# A nanobody against a bacterial helix-turn-helix protein

Target, a bacterial helix-turn-helix protein: MTIPAHRIAFGERLRTLRRELGWSSQEAFAHHVGLDRTYISGLERGSRNPTLDVIVKLAHGLDVKPAELLSTIY

Starting nanobody, numbered sequentially along the chain: QVQLVESGGGSVQAGGSLRLSCAASGNISSVRAFGWFRQAPGKEREGVAALSLAIDYTHYADSVKGRFTVSLDNAKNTVYLQMNSLKPEDTALYYCAALPATSRGMILSVAFYAYWGQGTQVTVSA

Predicted complex (target, then binder):
Amino acid sequence: MTIPAHRIAFGERLRTLRRELGWSSQEAFAHHVGLDRTYISGLERGSRNPTLDVIVKLAHGLDVKPAELLSTIY
Amino acid sequence: QVQLVESGGGSVQAGGSLRLSCAASGNISSVRAFGWFRQAPGKEREGVAALSLAIDYTHYADSVKGRFTVSLDNAKNTVYLQMNSLKPEDTALYYCAALPATSRGMILSVAFYAYWGQGTQVTVSA
């Protein structure tokens, strides 16, 4: 099974921004955005395909525009 | 430099309402967000509500969701905190704060805010 490159890129970008913006704990960040920690972990590993609404929810939780989360996808 | 002056604090019975104001002046174009913080006697200052200008979005602490509303009047450069259904545990000194455009982070965290008002007291009696 091959995880699509864009899911890996999104997941790594999410993890990087989350940590850079002060959210060192997946659990605390998950609570903050109203999602499960295991779902956040899955997103960061590339094993989940987020909906647009989830992407917006994550971006709002980080206080960034959704475009920043997608910036590593070509 | 940004200057912030709070007003509108006072005493009210539980279940009542108050509206706090924060007049902002100075280099306001350099502000990423305005936040309301509070400090009860013997406790750490904590984030209550914030309005992000960067993404046009509002954030609330769990303890105030559905009861408090933060807003901005751009014409007056004044940030408001409408506080409804007040409880005795809301009693605190309330501060207005501004997050500079050069900073990013947890928008309800005290640590990220550079400009602070003097505070206005809110007292809610049972």
């Amino acid at each position: 099974m091959t995880i699509p490159a864009h899911r890996i890129a999104f997941g790594e970008r999410l993890r990087t921004l989350r940590r850079e913006l002060g959210w060192s704990s997946q659990e605390a960040f998950a609570h903050h955005v109203g999602l499960d920690r295991t779902y956040i972990s899955g997103l960061e590993r590339g094993s989940r395909n987020p909906t647009l609404d989830v992407i917006v929810k994550l971006a709002h939780g980080l206080d960034v525009k959704p475009a920043e989360l997608l910036s590593t996808i070509y | 430099q940004v200057q912030l002056v709070e007003s509108g604090g006072g005493s009210v019975q539980a279940g009542g309402s108050l509206r706090l104001s924060c007049a902002a002046s100075g280099n306001i174009s350099s502000v990423r967000a305005f936040g309301w913080f509070r400090q009860a006697p013997g406790k750490e200052r904590e984030g209550v509500a914030a309005l992000s200008l960067a993404i046009d979005y509002t954030h609330y602490a769990d303890s105030v969701k559905g009861r408090f509303t933060v807003s901005l009047d751009n014409a007056k450069n004044t940030v408001y905190l409408q506080m409804n259904s007040l409880k005795p545990e809301d009693t605190a000194l309330y501060y207005c704060a501004a997050l500079p455009a050069t900073s990013r982070g947890m928008i309800l965290s005290v640590a990220f805010y550079a400009y602070w008002g003097q505070g206005t007291q809110v007292t809610v009696s049972a």

All structures here are computed models, and every binding outcome is a prediction drawn from them rather than a measurement.

## I55->H

I55->H is a large predicted loss against the starting design, which remains the running best. The binder's I55, in CDR2, lies against four target residues: H60, D63, V64 and K65. With histidine there, the complex cannot be modeled reliably. A flat, polar ring is probably a poor replacement for a branched hydrocarbon that fits among so many neighbors.

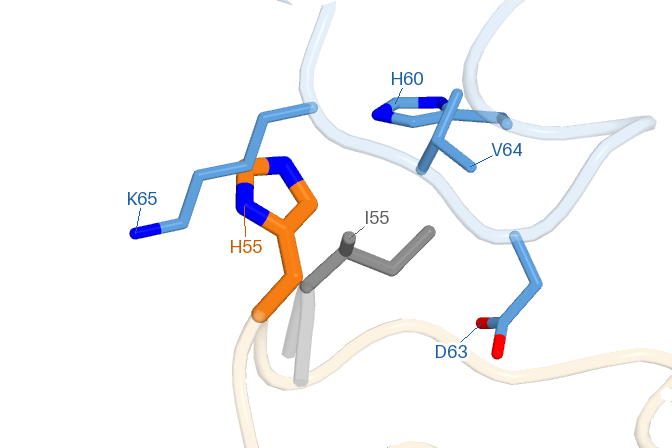
I55->H overlaid on the earlier pose near target H60, D63, V64 and K65, with the old side chain in gray, the new one in orange and target residues in blue. In every panel, a dashed line is a polar contact in that particular model; only those that persist from model to model count as bonds in the text.

## G105->R

This design underperforms the running best in silico by a wide margin. G105, in the binder's CDR3, only grazes target L21, and the arginine variant has no dependable binding geometry. Arginine may simply be too large here, or the loop may need backbone angles that glycine adopts more easily.

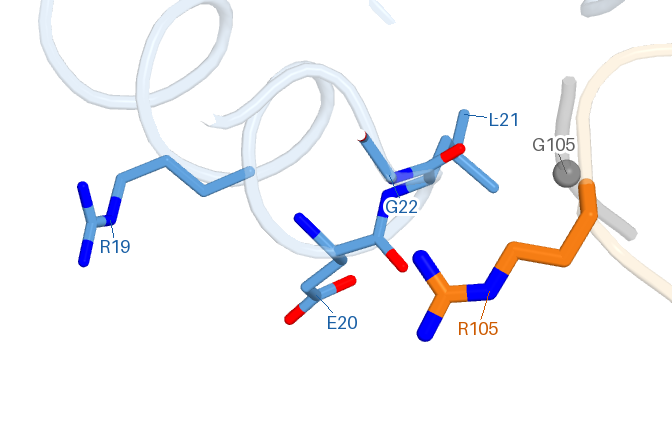
G105->R superimposed on the earlier pose beside target R19, E20, L21 and G22.

## S52->N

S52->N is predicted to destabilize the complex severely. The hydroxyl of the binder's S52, in CDR2, hydrogen bonds to target D63. Asparagine can also donate a hydrogen bond, yet the model finds no convincing placement for this variant. Its amide is bulkier and reaches farther, which suggests that the donor's size and position matter.

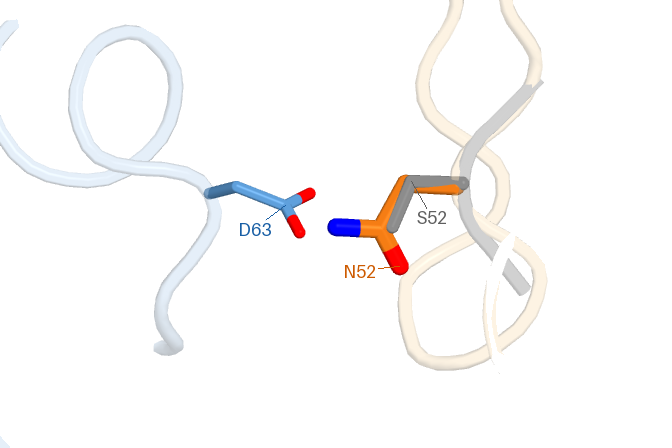
S52->N overlaid on the earlier pose next to target D63.

## R104->S

By the score, R104->S is far inferior to the running best. The binder's R104, in CDR3, does two jobs: it rests against target L21 and forms a salt bridge with target E68. Serine has neither the length nor the charge to reproduce these contacts, a likely reason that the docking becomes uncertain.

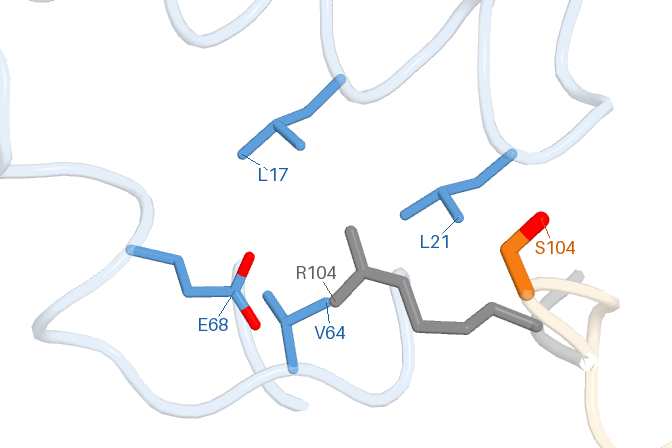
R104->S placed on the earlier pose among target L17, L21, V64 and E68.

## G105->A

G105->A is predicted to be very damaging. Binder G105 makes only glancing contact with target L21, but adding a single methyl group leaves no trustworthy model of the complex. Since alanine fails as arginine does, the position appears to need glycine itself, for either its backbone freedom or its lack of a side chain.

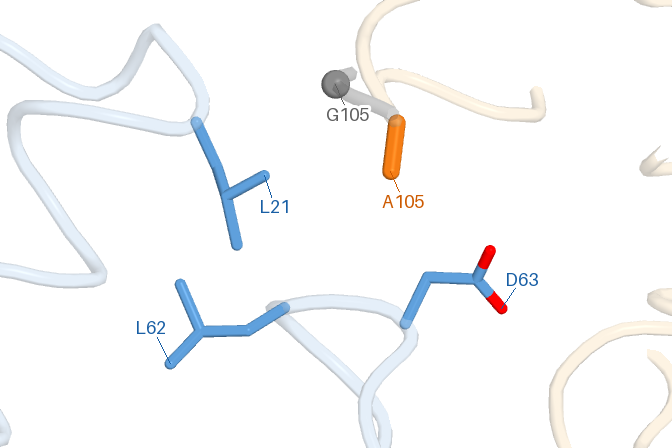
G105->A with target L21, L62 and D63.

## F112->L

F112->L outperforms the starting design in silico and becomes the running best. In the binder's CDR3, F112 only brushes target L21, and the leucine that replaces it has no persistent contact with the target. Elsewhere, binder H59 gains a hydrogen bond to target D63. The benefit therefore looks indirect. A smaller hydrophobic side chain may let the nanobody settle a little differently, although the contacts do not show how.

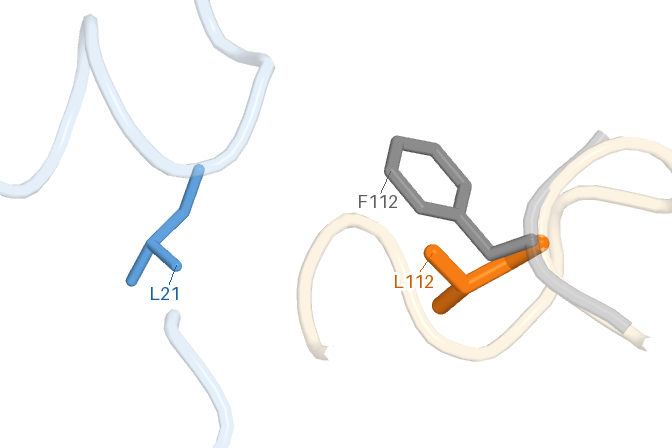
F112->L and target L21.

## M106->P

A large predicted loss follows from M106->P, so the F112->L design stays the running best. The binder's M106, in CDR3, makes a main-chain hydrogen bond with the backbone of target L21 and lies against target G22 and W23. Proline has no amide hydrogen to donate and restricts the backbone. Either property could disrupt that pairing and account for the absence of a reliable pose.

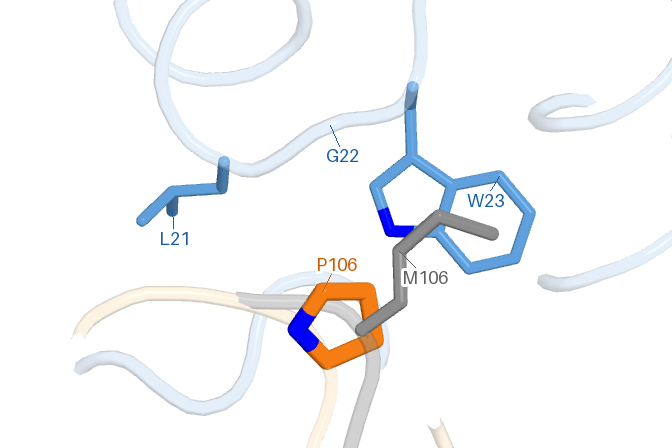
M106->P overlaid on the earlier pose at target L21, G22 and W23.

## Y57->D

Y57->D is inferior to the running best by the score and is not kept. The binder's Y57, in CDR2, leans on target H60, whereas aspartate hydrogen bonds to that histidine. Two binder contacts with target D63 disappear as well: the hydrogen bond from H59 and the packing of I107. One new polar contact apparently does not repay the loss of the aromatic surface, and an added negative charge near D63 may also be unfavorable.

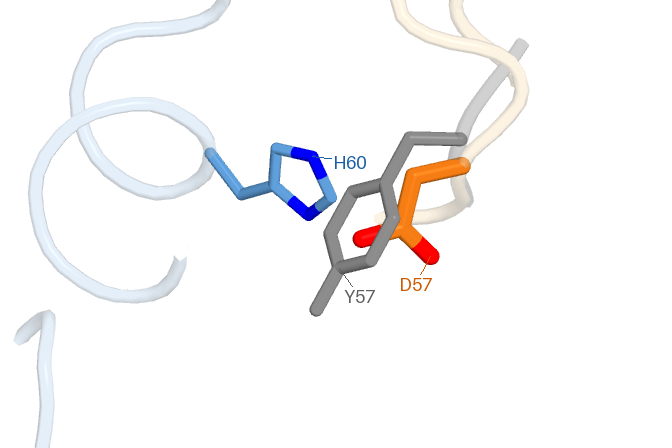
Y57->D beside target H60.

## A54->Y + M106->I

Together, A54->Y + M106->I are predicted to stabilize the complex, and both join F112->L in the running best. The binder's A54, in CDR2, hardly reaches target K65. Tyrosine extends over target V64 and K65 and hydrogen bonds to target E68. In CDR3, I106 keeps what methionine had: the backbone hydrogen bond with target L21 and the contacts with G22 and W23. The bond from binder H59 to target D63 is lost, so an improved design can do without it.

The new contacts make tyrosine a plausible source of the gain, but the two substitutions arrive together and their shares cannot be separated.

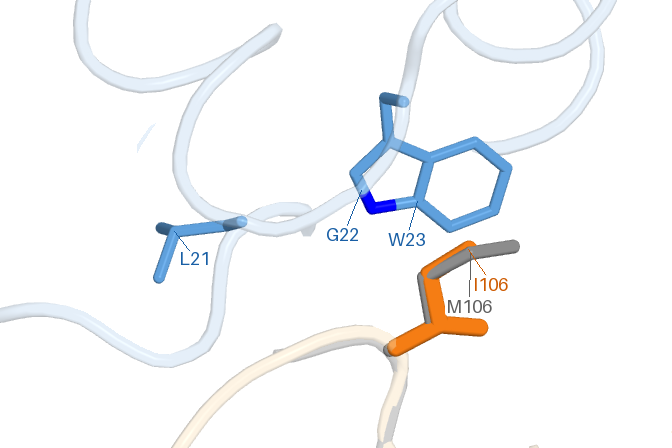
M106->I with target L21, G22 and W23.

## G105->L

G105->L falls far short of the new running best in silico. Binder G105 now lightly touches target L21 and L62, so a leucine might seem a good partner for them, but the variant yields no credible complex. Charged, small and hydrophobic replacements have all failed, which points to a steric or backbone constraint on the loop.

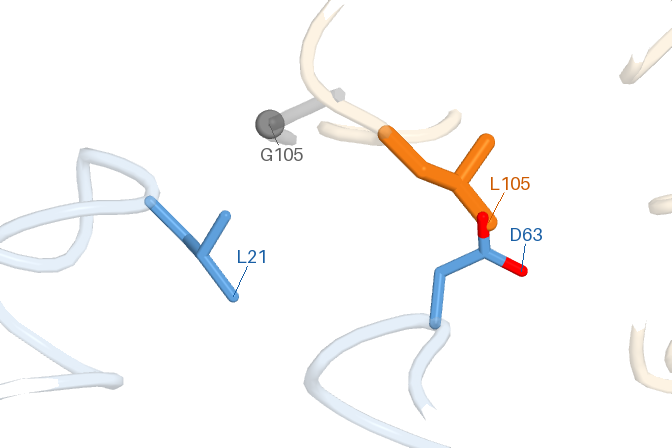
G105->L superimposed on the earlier pose near target L21 and D63.

## S52->K + Y54->T

The pair S52->K + Y54->T is predicted to be highly damaging, and neither is kept. Both CDR2 positions have well-defined roles, with S52 bonding to target D63 and Y54 engaging target V64, K65 and E68. Lysine complements the charge of D63 but is much longer than serine, while threonine is too short to cover tyrosine's contacts. The variant cannot be placed with confidence, and either substitution could be responsible.

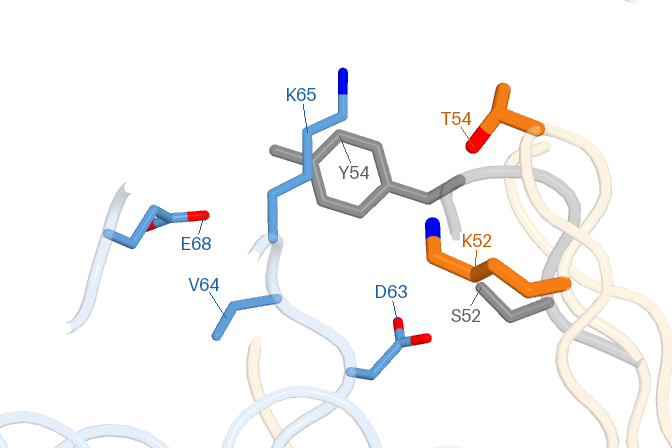
S52->K + Y54->T overlaid on the earlier pose with target D63, V64, K65 and E68.

## R32->F

With R32->F, the predicted loss against the running best is large. The binder's R32, in CDR1, holds target D63 in two ways, through a salt bridge to its carboxylate and a hydrogen bond to its backbone. Phenylalanine can make neither. Putting a nonpolar ring beside that acidic group probably explains why no well-defined binding mode remains.

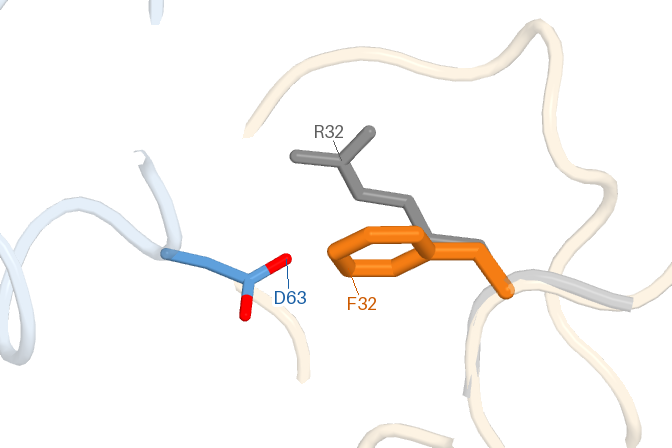
R32->F placed on the earlier pose next to target D63.

## Y54->F

Y54->F is predicted to destabilize the complex strongly. Phenylalanine retains the ring that the binder lays over target V64 and K65 and removes only the hydroxyl, the natural partner for target E68. Even so, the model no longer settles on a pose. This suggests that the hydrogen bond matters a great deal once a ring occupies the site. It is not a universal requirement, since the earlier designs dock with alanine here.

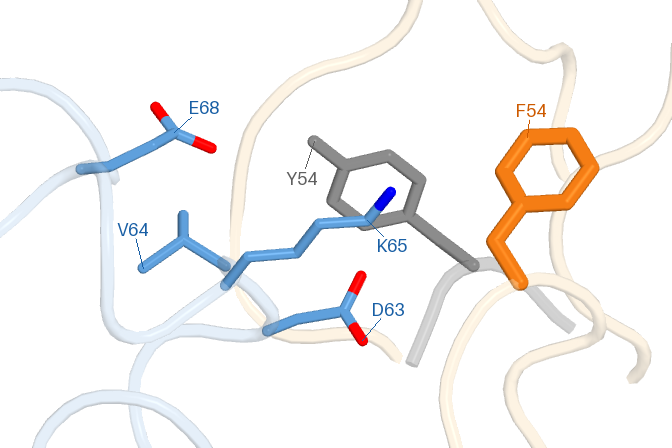
Y54->F overlaid on the earlier pose among target D63, V64, K65 and E68.

## R104->F

R104->F scores as far inferior to the running best. In principle, phenylalanine could replace the contact between binder R104 and target L21, but it cannot form the salt bridge with target E68, and its predicted placement is unreliable. Taken with the serine result, this suggests that neither a small polar group nor hydrophobic bulk replaces arginine's combination of reach and charge.

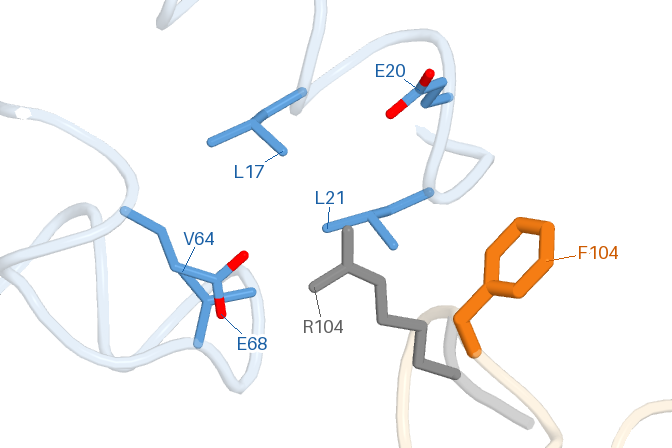
R104->F superimposed on the earlier pose near target L17, E20, L21, V64 and E68.

## Y54->W + R104->I

In silico, Y54->W + R104->I greatly underperforms the running best. These substitutions replace both binder residues that bond to target E68. Tryptophan offers a larger ring with its donor in a different place, and isoleucine is short and uncharged. No dependable complex emerges. Leaving E68 without its partners is a reasonable explanation, though the damage cannot be assigned to either position alone.

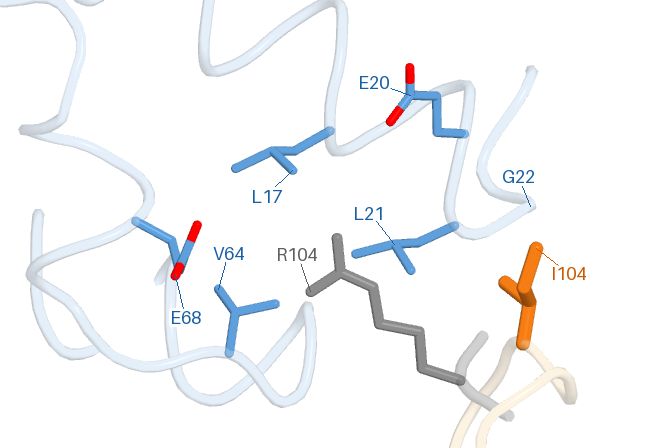
R104->I with target L17, E20, L21, G22, V64 and E68.

## S52->M

S52->M brings a steep predicted loss. Methionine removes the hydroxyl through which the binder bonds to target D63 and puts a long, nonpolar chain in its place, and the binding geometry becomes uncertain. Every replacement tried at 52 is larger than serine, consistent with a tight space that suits a small hydrogen-bond donor.

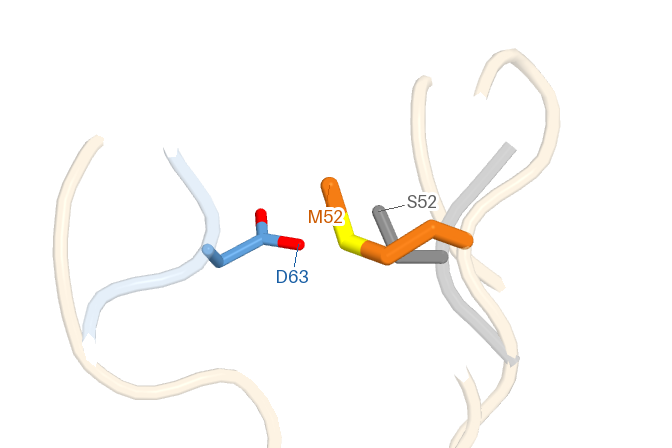
S52->M overlaid on the earlier pose beside target D63.

## Y54->Q + Y57->D

Y54->Q + Y57->D is predicted to be very damaging, leaving the running best unchanged. Binder Q54 only skims target D63 and K65, without tyrosine's contact with V64 or its hydrogen bond to E68. Binder D57 again trades ring contact with target H60 for a hydrogen bond. Y57->D was already unfavorable alone in an earlier background, and removing both CDR2 rings probably compounds the loss.

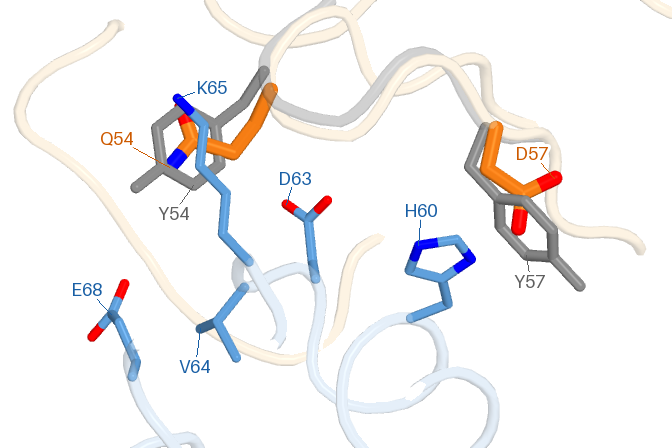
Y54->Q + Y57->D with target H60, D63, V64, K65 and E68.

## The resulting design and what the target favors

The best design overall carries A54->Y + M106->I + F112->L. It far outperforms the starting nanobody in silico, and its interface is modeled with confidence.

Its sequence: QVQLVESGGGSVQAGGSLRLSCAASGNISSVRAFGWFRQAPGKEREGVAALSLYIDYTHYADSVKGRFTVSLDNAKNTVYLQMNSLKPEDTALYYCAALPATSRGIILSVALYAYWGQGTQVTVSA

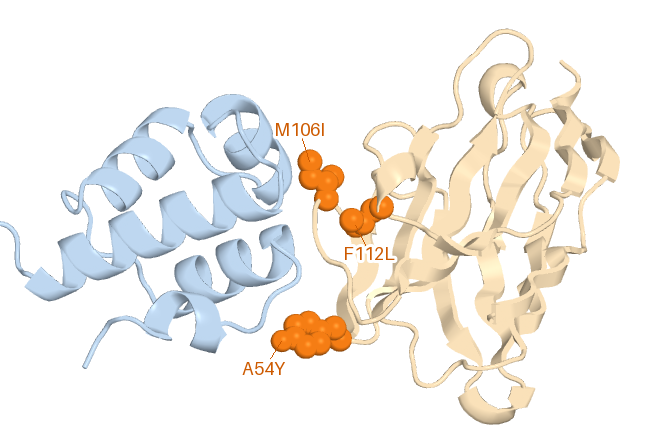
The whole final complex, with the target in pale blue, the binder in pale orange and the side chains that differ from the start as orange spheres.

The predictions favor a binder that satisfies two acidic target residues. D63 takes a salt bridge and a backbone hydrogen bond from binder R32, a hydrogen bond from the small S52, and nonpolar contact from I55 and I107. E68 pairs with binder R104, which also rests on target L21, and with the hydroxyl of Y54.

Around these polar anchors, the models prefer close-fitting surfaces: tyrosine at binder 54 over target V64 and K65, isoleucine at 55 among H60, D63, V64 and K65, and an aromatic ring at 57 against H60. The binder's framework D62 also hydrogen bonds to target H31, though no substitution tests its importance.

In CDR3, the predictions favor glycine at 105, followed by a hydrophobic residue, such as isoleucine or methionine, that can pair its backbone with target L21 and cover G22 and W23. At the peripheral position 112, leucine is preferred to phenylalanine, apparently for indirect reasons.

The changes to avoid, on these predictions, are removing either arginine, enlarging S52, adding a side chain at 105, placing proline at 106, stripping the hydroxyl from Y54, and exchanging the close contacts at 55 and 57 for polar groups such as histidine and aspartate.